Fitting a minibinder to a mycothiol-dependent enzyme

A phenylalanine sits in a surface loop of our target, a maleylpyruvate isomerase family mycothiol-dependent enzyme from Anaerolineae. Around it lie leucines, an isoleucine and several charged side chains. A 63-residue helical minibinder meets this site with its first and third helices.

Target: MSSLAQKLHAEGEKTLAFFRALSPEDWQRPVYSEGAEWTVRDILAHITSAESSIPRLIRALLEEGKQPPPDFDLDAYNQRKVREMADRTPEELLALFEQRRAATVALVDGMSEADLQTVGRHPFLGEAPVEDMLKLMYRHIQIHQRDIRRALKQ

Starting binder: MNLEGLQYAELAKKLREIAQAAVKEAGGDPKKLEELMQKAKKEYPKHRPKLKMWIDYYDIKAQ

The predicted pose of the binder on its target:
């Protein structure tokens, strides 16, 4: 298993452990209010959505040279995806994340160095190599976890 | 800098540049970064959530 695939797996296990340790009351705690109005549960939904959307974007780039349009509205997309998961329980979201992270790890383990260095348009990063898009998949979660911890201390 | 009227892609690029500059200026000092983040949010109040996320991203990347 490549070092990046190992890192993604290990960070995925930390993600699962973090959310599994939360109390039932924690899941409804508001975290963001200056844009999207998301609770802890909504953040997990967003993370779980990204776990399928970003590997799909990467596969389309590597296999077909396809990229999102430059005016892609990432905020609108993220809010829609969270709304689509409104009826899922935390347990269901965790199971989806675990499944999707395992698929991400398998995809990355099959990538060449040339694949990782391929540059494309990422809706958050702009022009970036695939390697940076993949690293964002755990760095992004680390940022959300920090924000959740701050909100739960209040 | 005036960001009104920019298409989304150009707006996003400018906000990323502002965020990168703030992280670079902070030089690893978390108190300085917090000052620079609040300054950026005050200057661009319509973009506070985006600025926060990009600043946090470039800060984590630099660590």
């Amino acid at each position: 298993m490549s070092s990046l695939a190992q890192k993604l797996h290990a960070e995925g296990e930390k993600t699962l452990a973090f959310f599994r340790a939360l109390s039932p009351e924690d899941w409804q705690r508001p975290v963001y209010s200056e844009g999207a109005e998301w609770t802890v549960r909504d953040i997990l939904a967003h993370i779980t959505s990204a776990e399928s959307s970003i590997p799909r974007l990467i596969r389309a780039l590597l296999e077909e040279g396809k990229q999102p349009p430059p005016d892609f509205d990432l905020d609108a997309y993220n809010q829609r995806k969270v709304r689509e998961m409104a009826d899922r329980t935390p347990e269901e979201l965790l199971a989806l994340f675990e499944q999707r992270r395992a698929a991400t790890v398998a995809l990355v383990d099959g990538m060449s160095e040339a694949d990782l260095q391929t540059v494309g348009r990422h809706p958050f990063l702009g022009e970036a190599p695939v390697e940076d898009m993949l690293k964002l998949m755990y760095r992004h979660i680390q940022i959300h976890q920090r924000d959740i911890r701050r909100a739960l201390k209040q | 800098m005036n960001l009104e009227g920019l298409q989304y892609a150009e707006l996003a690029k400018k906000l990323r540049e502002i965020a990168q500059a703030a992280v670079k200026e902070a030089g690893g000092d978390p108190k300085k970064l917090e000052e620079l983040m609040q300054k950026a949010k005050k200057e661009y109040p319509k973009h506070r959530p985006k600025l926060k996320m990009w600043i946090d991203y470039y800060d984590i990347k630099a660590q």

All structures and binding effects here are model predictions, and experiments might show something different. Each variant is built on the baseline, the best design so far, and compared with it. Replacements are always in the binder.

1. Binder Pro49 rests against target Glu34, while binder Lys61 forms a salt bridge with target Asp132 and leans on Arg139. Would you expect Pro49Asn and Lys61Asn to destabilise the complex? Prediction: yes, greatly, so the baseline stays. Asn49 only grazes Glu34, and Asn61 hydrogen-bonds to Arg139 but loses the bridge. Binder Trp54 also loses its hydrogen bond to the target's Phe124 backbone. Giving up proline's rigidity may contribute.

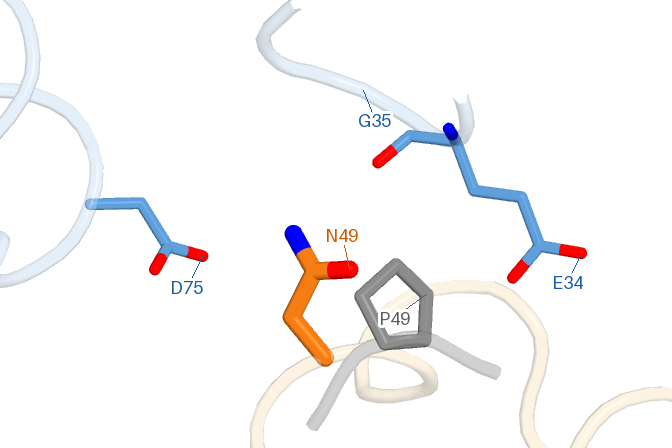
Pro49Asn near target Glu34, Gly35 and Asp75, with the old side chain gray, the new one orange and target residues blue. Dashes in these pictures mark polar contacts in a single prediction; the text counts only contacts that most of the models share.

2. Binder Pro49 touches target Glu34, and its neighbour Lys50 pairs with target Asp75. Do Pro49His and Lys50Arg reduce affinity? Prediction: yes, they reduce it, and neither is kept. Arg50 preserves the salt bridge and reaches target Phe124, but His49 hardly meets Glu34. Losing the proline again is a plausible cause.

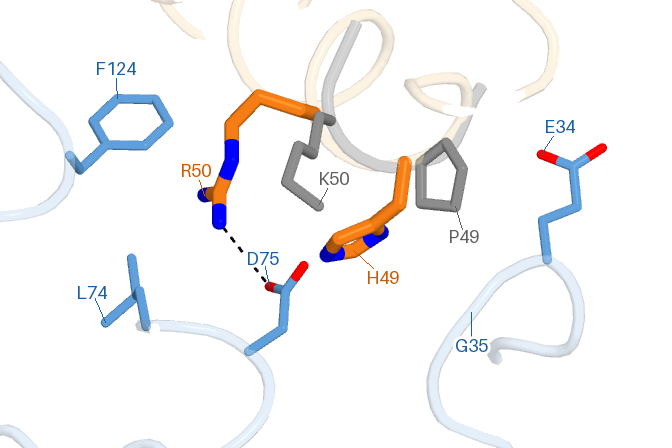
Pro49His and Lys50Arg with target Glu34, Asp75 and Phe124.

3. Binder Arg48 lies against target Glu34, and binder Lys52 forms a salt bridge with target Asp147. How do Arg48Met and Lys52Ala alter the interaction? Prediction: it is sharply diminished, so both are dropped. Met48 makes no lasting contact, and Ala52 just brushes target Ile143. Each replacement removes a positive charge facing an acid, so either could be responsible.

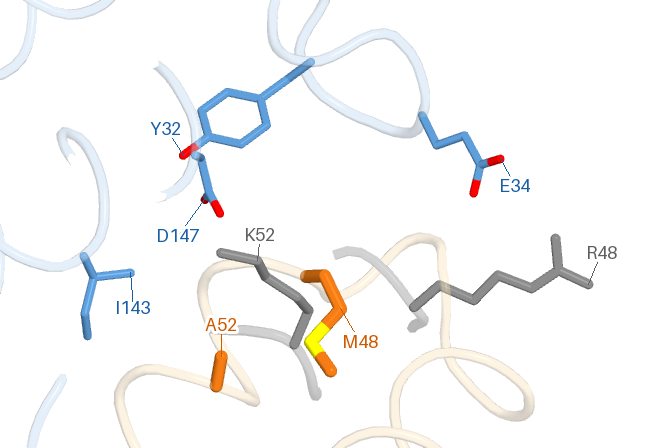
Arg48Met and Lys52Ala with target Glu34, Ile143 and Asp147.

4. In the binder's first helix, Tyr8 contacts target Asp71 and Phe72, and Arg16 contacts target Leu125. Should Tyr8Phe and Arg16Thr destabilise the complex? Prediction: yes, it is likely destabilised, and the baseline stands. Phe8 only skims target Phe72 and Pro123, while Thr16 loses touch. Tyrosine's hydroxyl may help seat the ring, and threonine is probably too short.

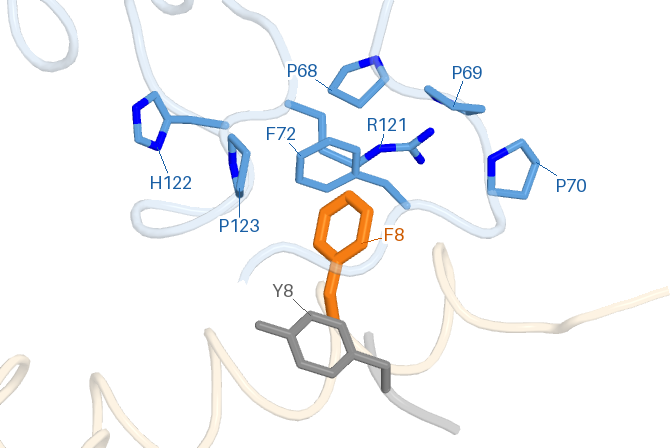
Tyr8Phe among target Pro70, Phe72 and Pro123.

5. Binder Lys50 and Lys52 form salt bridges with target Asp75 and Asp147, respectively. Do Lys50Leu and Lys52Ser lower affinity? Prediction: yes, steeply, and the variant is discarded. No reliable bound arrangement emerges. Neither new side chain can pair with an aspartate, but this variant cannot tell us which loss matters.

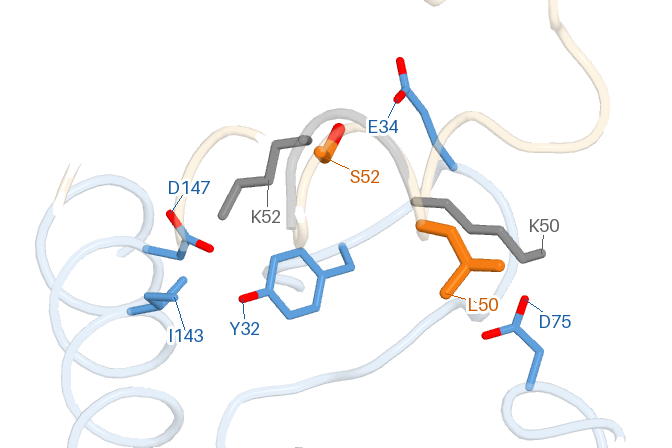
Lys50Leu and Lys52Ser with target Asp75, Ile143 and Asp147.

6. Binder Tyr8 lies along target Asp71 and Phe72, with binder Arg16 against target Leu125. What do Tyr8Asp and Arg16Tyr do to the interaction? Prediction: they greatly diminish it, so neither stays. Both positions lose steady contact, and binder Lys50 loses its bridge to target Asp75. Asp8 trades a broad ring for a negative charge beside an acidic loop, probably a poor match.

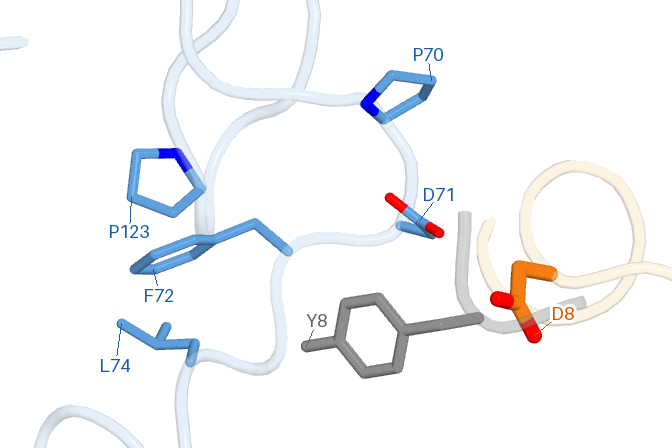
Tyr8Asp beside target Pro70, Asp71 and Phe72.

7. Binder Arg16 touches target Leu125, and binder Ile60 sits against target Arg139 and Ile143. Would Arg16Glu and Ile60Phe make the complex less stable? Prediction: yes, far less, and the baseline holds. Glu16 disengages, Phe60 shifts to target Gln142 and Ile143, and binder Met53 loses Ile143. The bulkier ring may displace the third helix, though the charge reversal could matter as much.

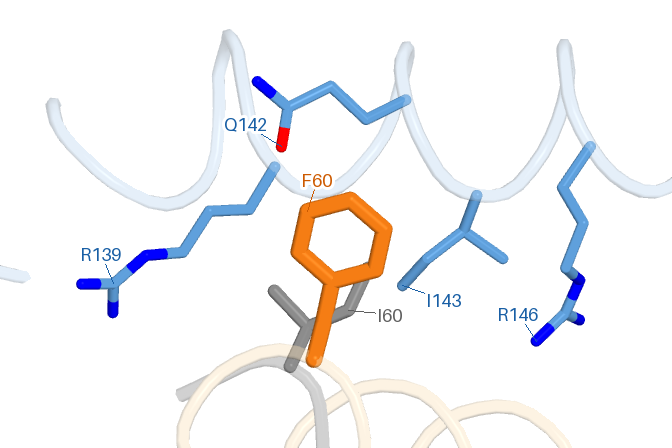
Ile60Phe with target Arg139, Gln142 and Ile143.

8. Binder Ala22 and Glu43, in the first and second helices, have no regular contact with the target. Do Ala22Val and Glu43Lys reduce affinity? Prediction: yes, they do, and both are dropped. The new residues also stay clear of the target, yet binder Trp54 loses its backbone hydrogen bond to target Phe124. The contacts offer no direct explanation.

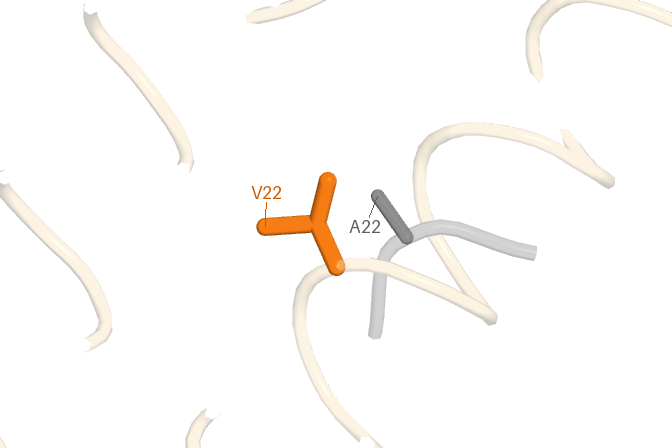
Ala22Val, with no target residue close enough to draw.

9. Binder Arg16 meets target Leu125, while binder Asp56 touches target Ile143 and sits near the like-charged Asp147. How do Arg16His and Asp56Thr change the interaction? Prediction: it is much diminished, so the baseline remains. His16 hydrogen-bonds to the target's Phe124 backbone as binder Trp54 loses that bond, and Thr56 contacts target Ile143 and Arg146. Removing the acid may expose repulsion: binder Lys52 and Lys61 now sit near target Arg150 and Arg139.

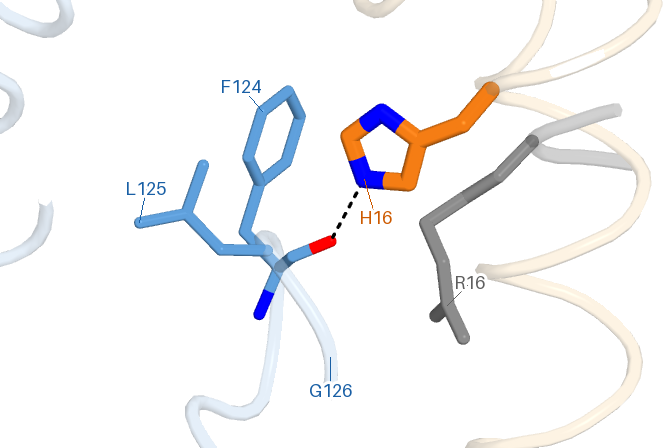
Arg16His beside target Phe124, Leu125 and Gly126.

10. Binder Lys41 grazes target Glu34, and binder Tyr57 nestles among target Phe124, Leu125 and Leu136. Would you expect Lys41Tyr and Tyr57Phe to destabilise the complex? Prediction: yes, stability likely falls, and neither is kept. Phe57 retains the same hydrophobic partners, while Tyr41 is out of contact. Losing a positive charge near Glu34 may hurt, though the missing hydroxyl could too.

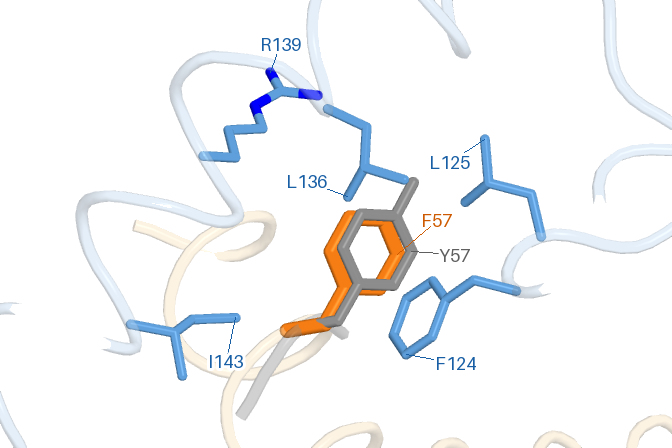
Tyr57Phe among target Phe124, Leu125 and Leu136.

11. Binder Pro49 rests on target Glu34, and binder Lys52 pairs with target Asp147. Do Pro49Ser and Lys52Met weaken binding? Prediction: yes, affinity drops, and the baseline stays. Ser49 hydrogen-bonds to Glu34, and binder Asp56 gains a salt bridge to target Arg150, but Met52 only brushes Asp147 and Arg150. The gains apparently cannot make up for losing the proline and the lysine's charge.

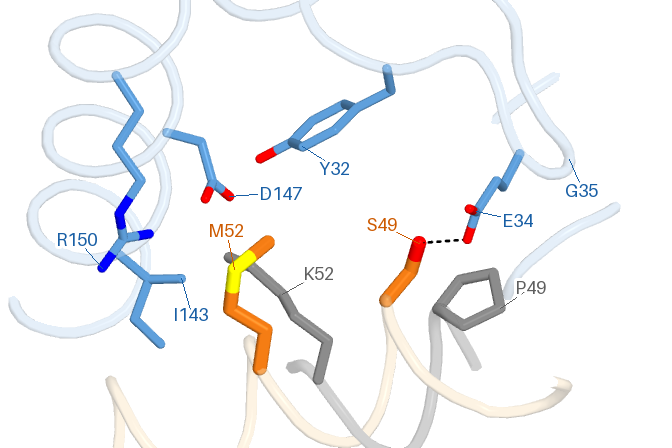
Pro49Ser and Lys52Met with target Glu34, Asp147 and Arg150.

12. Binder Lys50 and Lys52 bridge to target Asp75 and Asp147. How do Lys50Gly and Lys52Met affect the interaction? Prediction: it is severely diminished, and both are discarded. The model finds no dependable placement for the binder. Neither residue can form a salt bridge, and glycine may also loosen the third helix.

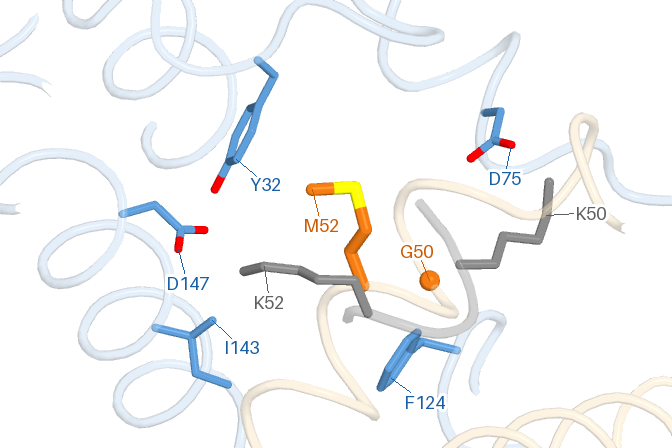
Lys50Gly and Lys52Met with target Asp75, Phe124 and Asp147.

13. Binder Lys50 pairs with target Asp75, while binder Trp54 lies against target Phe124 and hydrogen-bonds to its backbone. Should Lys50Leu and Trp54Tyr destabilise the complex? Prediction: no, it is likely stabilised, and this becomes the baseline. Leu50 now contacts Phe124, and Tyr54 keeps tryptophan's interactions. Binder Tyr8 reaches target Asp73 and Leu74, and binder Ala9 gains a backbone hydrogen bond with target Pro70. Leucine and the smaller ring may fit around Phe124 more snugly. Since Lys50Leu also appears in variant 5, Lys52Ser now looks the likelier problem there.

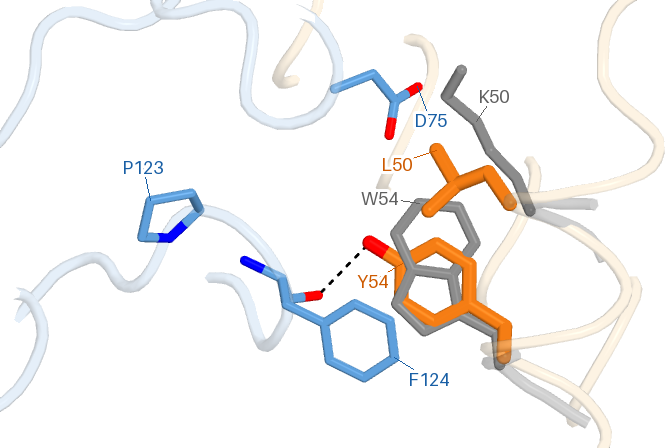
Lys50Leu and Trp54Tyr with target Asp75, Pro123 and Phe124.

14. In this baseline, binder Arg16 hydrogen-bonds to the backbone of target Phe124 and Leu125, while binder Lys61 just grazes target Arg139. Do Arg16Asp and Lys61Tyr reduce affinity? Prediction: yes, drastically, so neither is kept. No convincing bound structure results. Aspartate lacks arginine's reach and cannot donate those hydrogen bonds, a likely cause, although Tyr61 may share the blame.

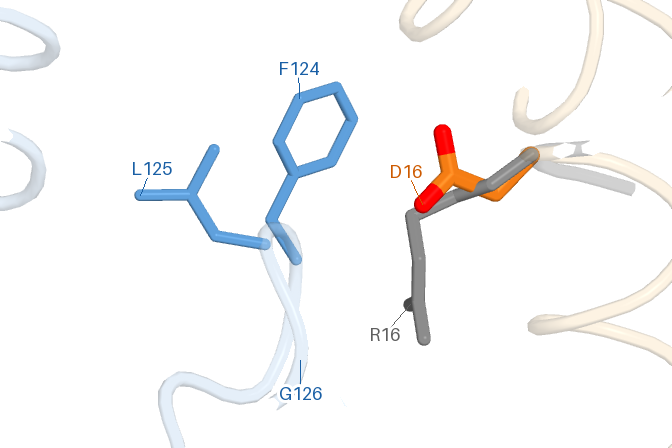
Arg16Asp near target Phe124, Leu125 and Gly126, with the variant laid onto the earlier design's pose.

15. Gln7, in a loop before the binder's first helix, lightly touches target Pro70 and Asp71, as binder Lys61 does target Arg139. How do Gln7Asn and Lys61Leu alter the interaction? Prediction: it is enhanced, and both enter the baseline. Asn7 settles against Asp71, Leu61 against Arg139, and binder Tyr8 gains a hydrogen bond to target Asp75. Leucine may suit the arginine's hydrocarbon stem without repelling its charge, but the credit cannot be divided.

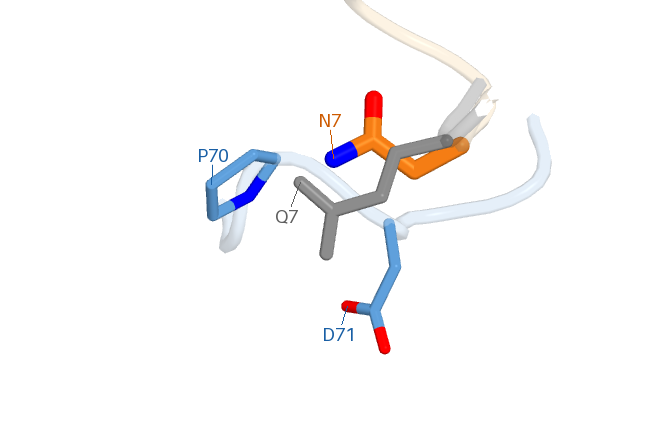
Gln7Asn beside target Pro70 and Asp71.

16. Binder Lys52 pairs with target Asp147, and binder Tyr54 contacts both target Phe124 and its backbone. Would Lys52Ile and Tyr54Trp destabilise the complex? Prediction: yes, severely, so the baseline stands. The binder has no trustworthy position on the target. Tryptophan is accommodated in the starting design, which points toward the lost salt bridge, although Trp54 might also fit poorly beside Leu50.

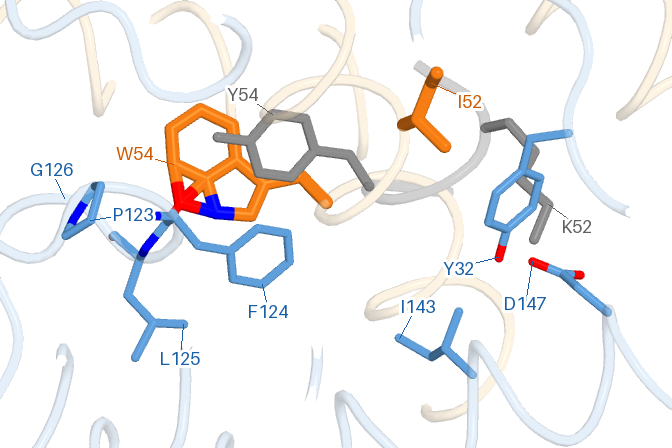
Lys52Ile and Tyr54Trp with target Phe124, Ile143 and Asp147.

The best design is variant 15, carrying Gln7Asn, Lys50Leu, Trp54Tyr and Lys61Leu. It is predicted to bind far better than the start, and its interface is modelled with confidence.

Final binder: MNLEGLNYAELAKKLREIAQAAVKEAGGDPKKLEELMQKAKKEYPKHRPLLKMYIDYYDILAQ

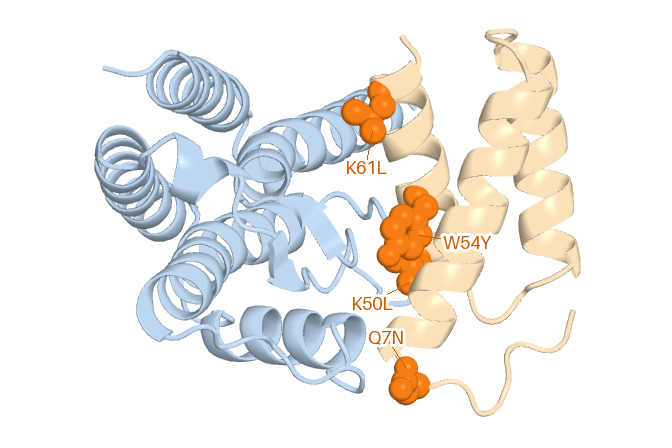
The final complex, with the target pale blue, the binder pale orange and side chains that differ from the start as orange spheres.

So what does this target want? The predictions favor hydrophobic cover around its Phe124, Leu125, Leu136 and Ile143, supplied by binder Leu50, Met53, Tyr54, Tyr57 and Ile60. Binder Tyr54 and the long Arg16 add hydrogen bonds to the Phe124 backbone. Along the target's loop and helix from Pro70 to Asp75, they favor a short amide at binder position 7, tyrosine at 8 and the backbone contact of Ala9.

At the edges, they favor lysine at binder position 52 facing target Asp147, aspartate at 56 facing Arg146, and leucine at 61 against Arg139. Binder Lys41, Arg48 and Pro49 gather around target Glu34.

Every variant replacing Arg16, Pro49 or Lys52 is predicted to bind worse, although each carries a second replacement. With that caveat, the predictions favor leaving those residues alone and avoiding acids at binder positions 8 and 16, glycine at 50 and a bulky ring at 60.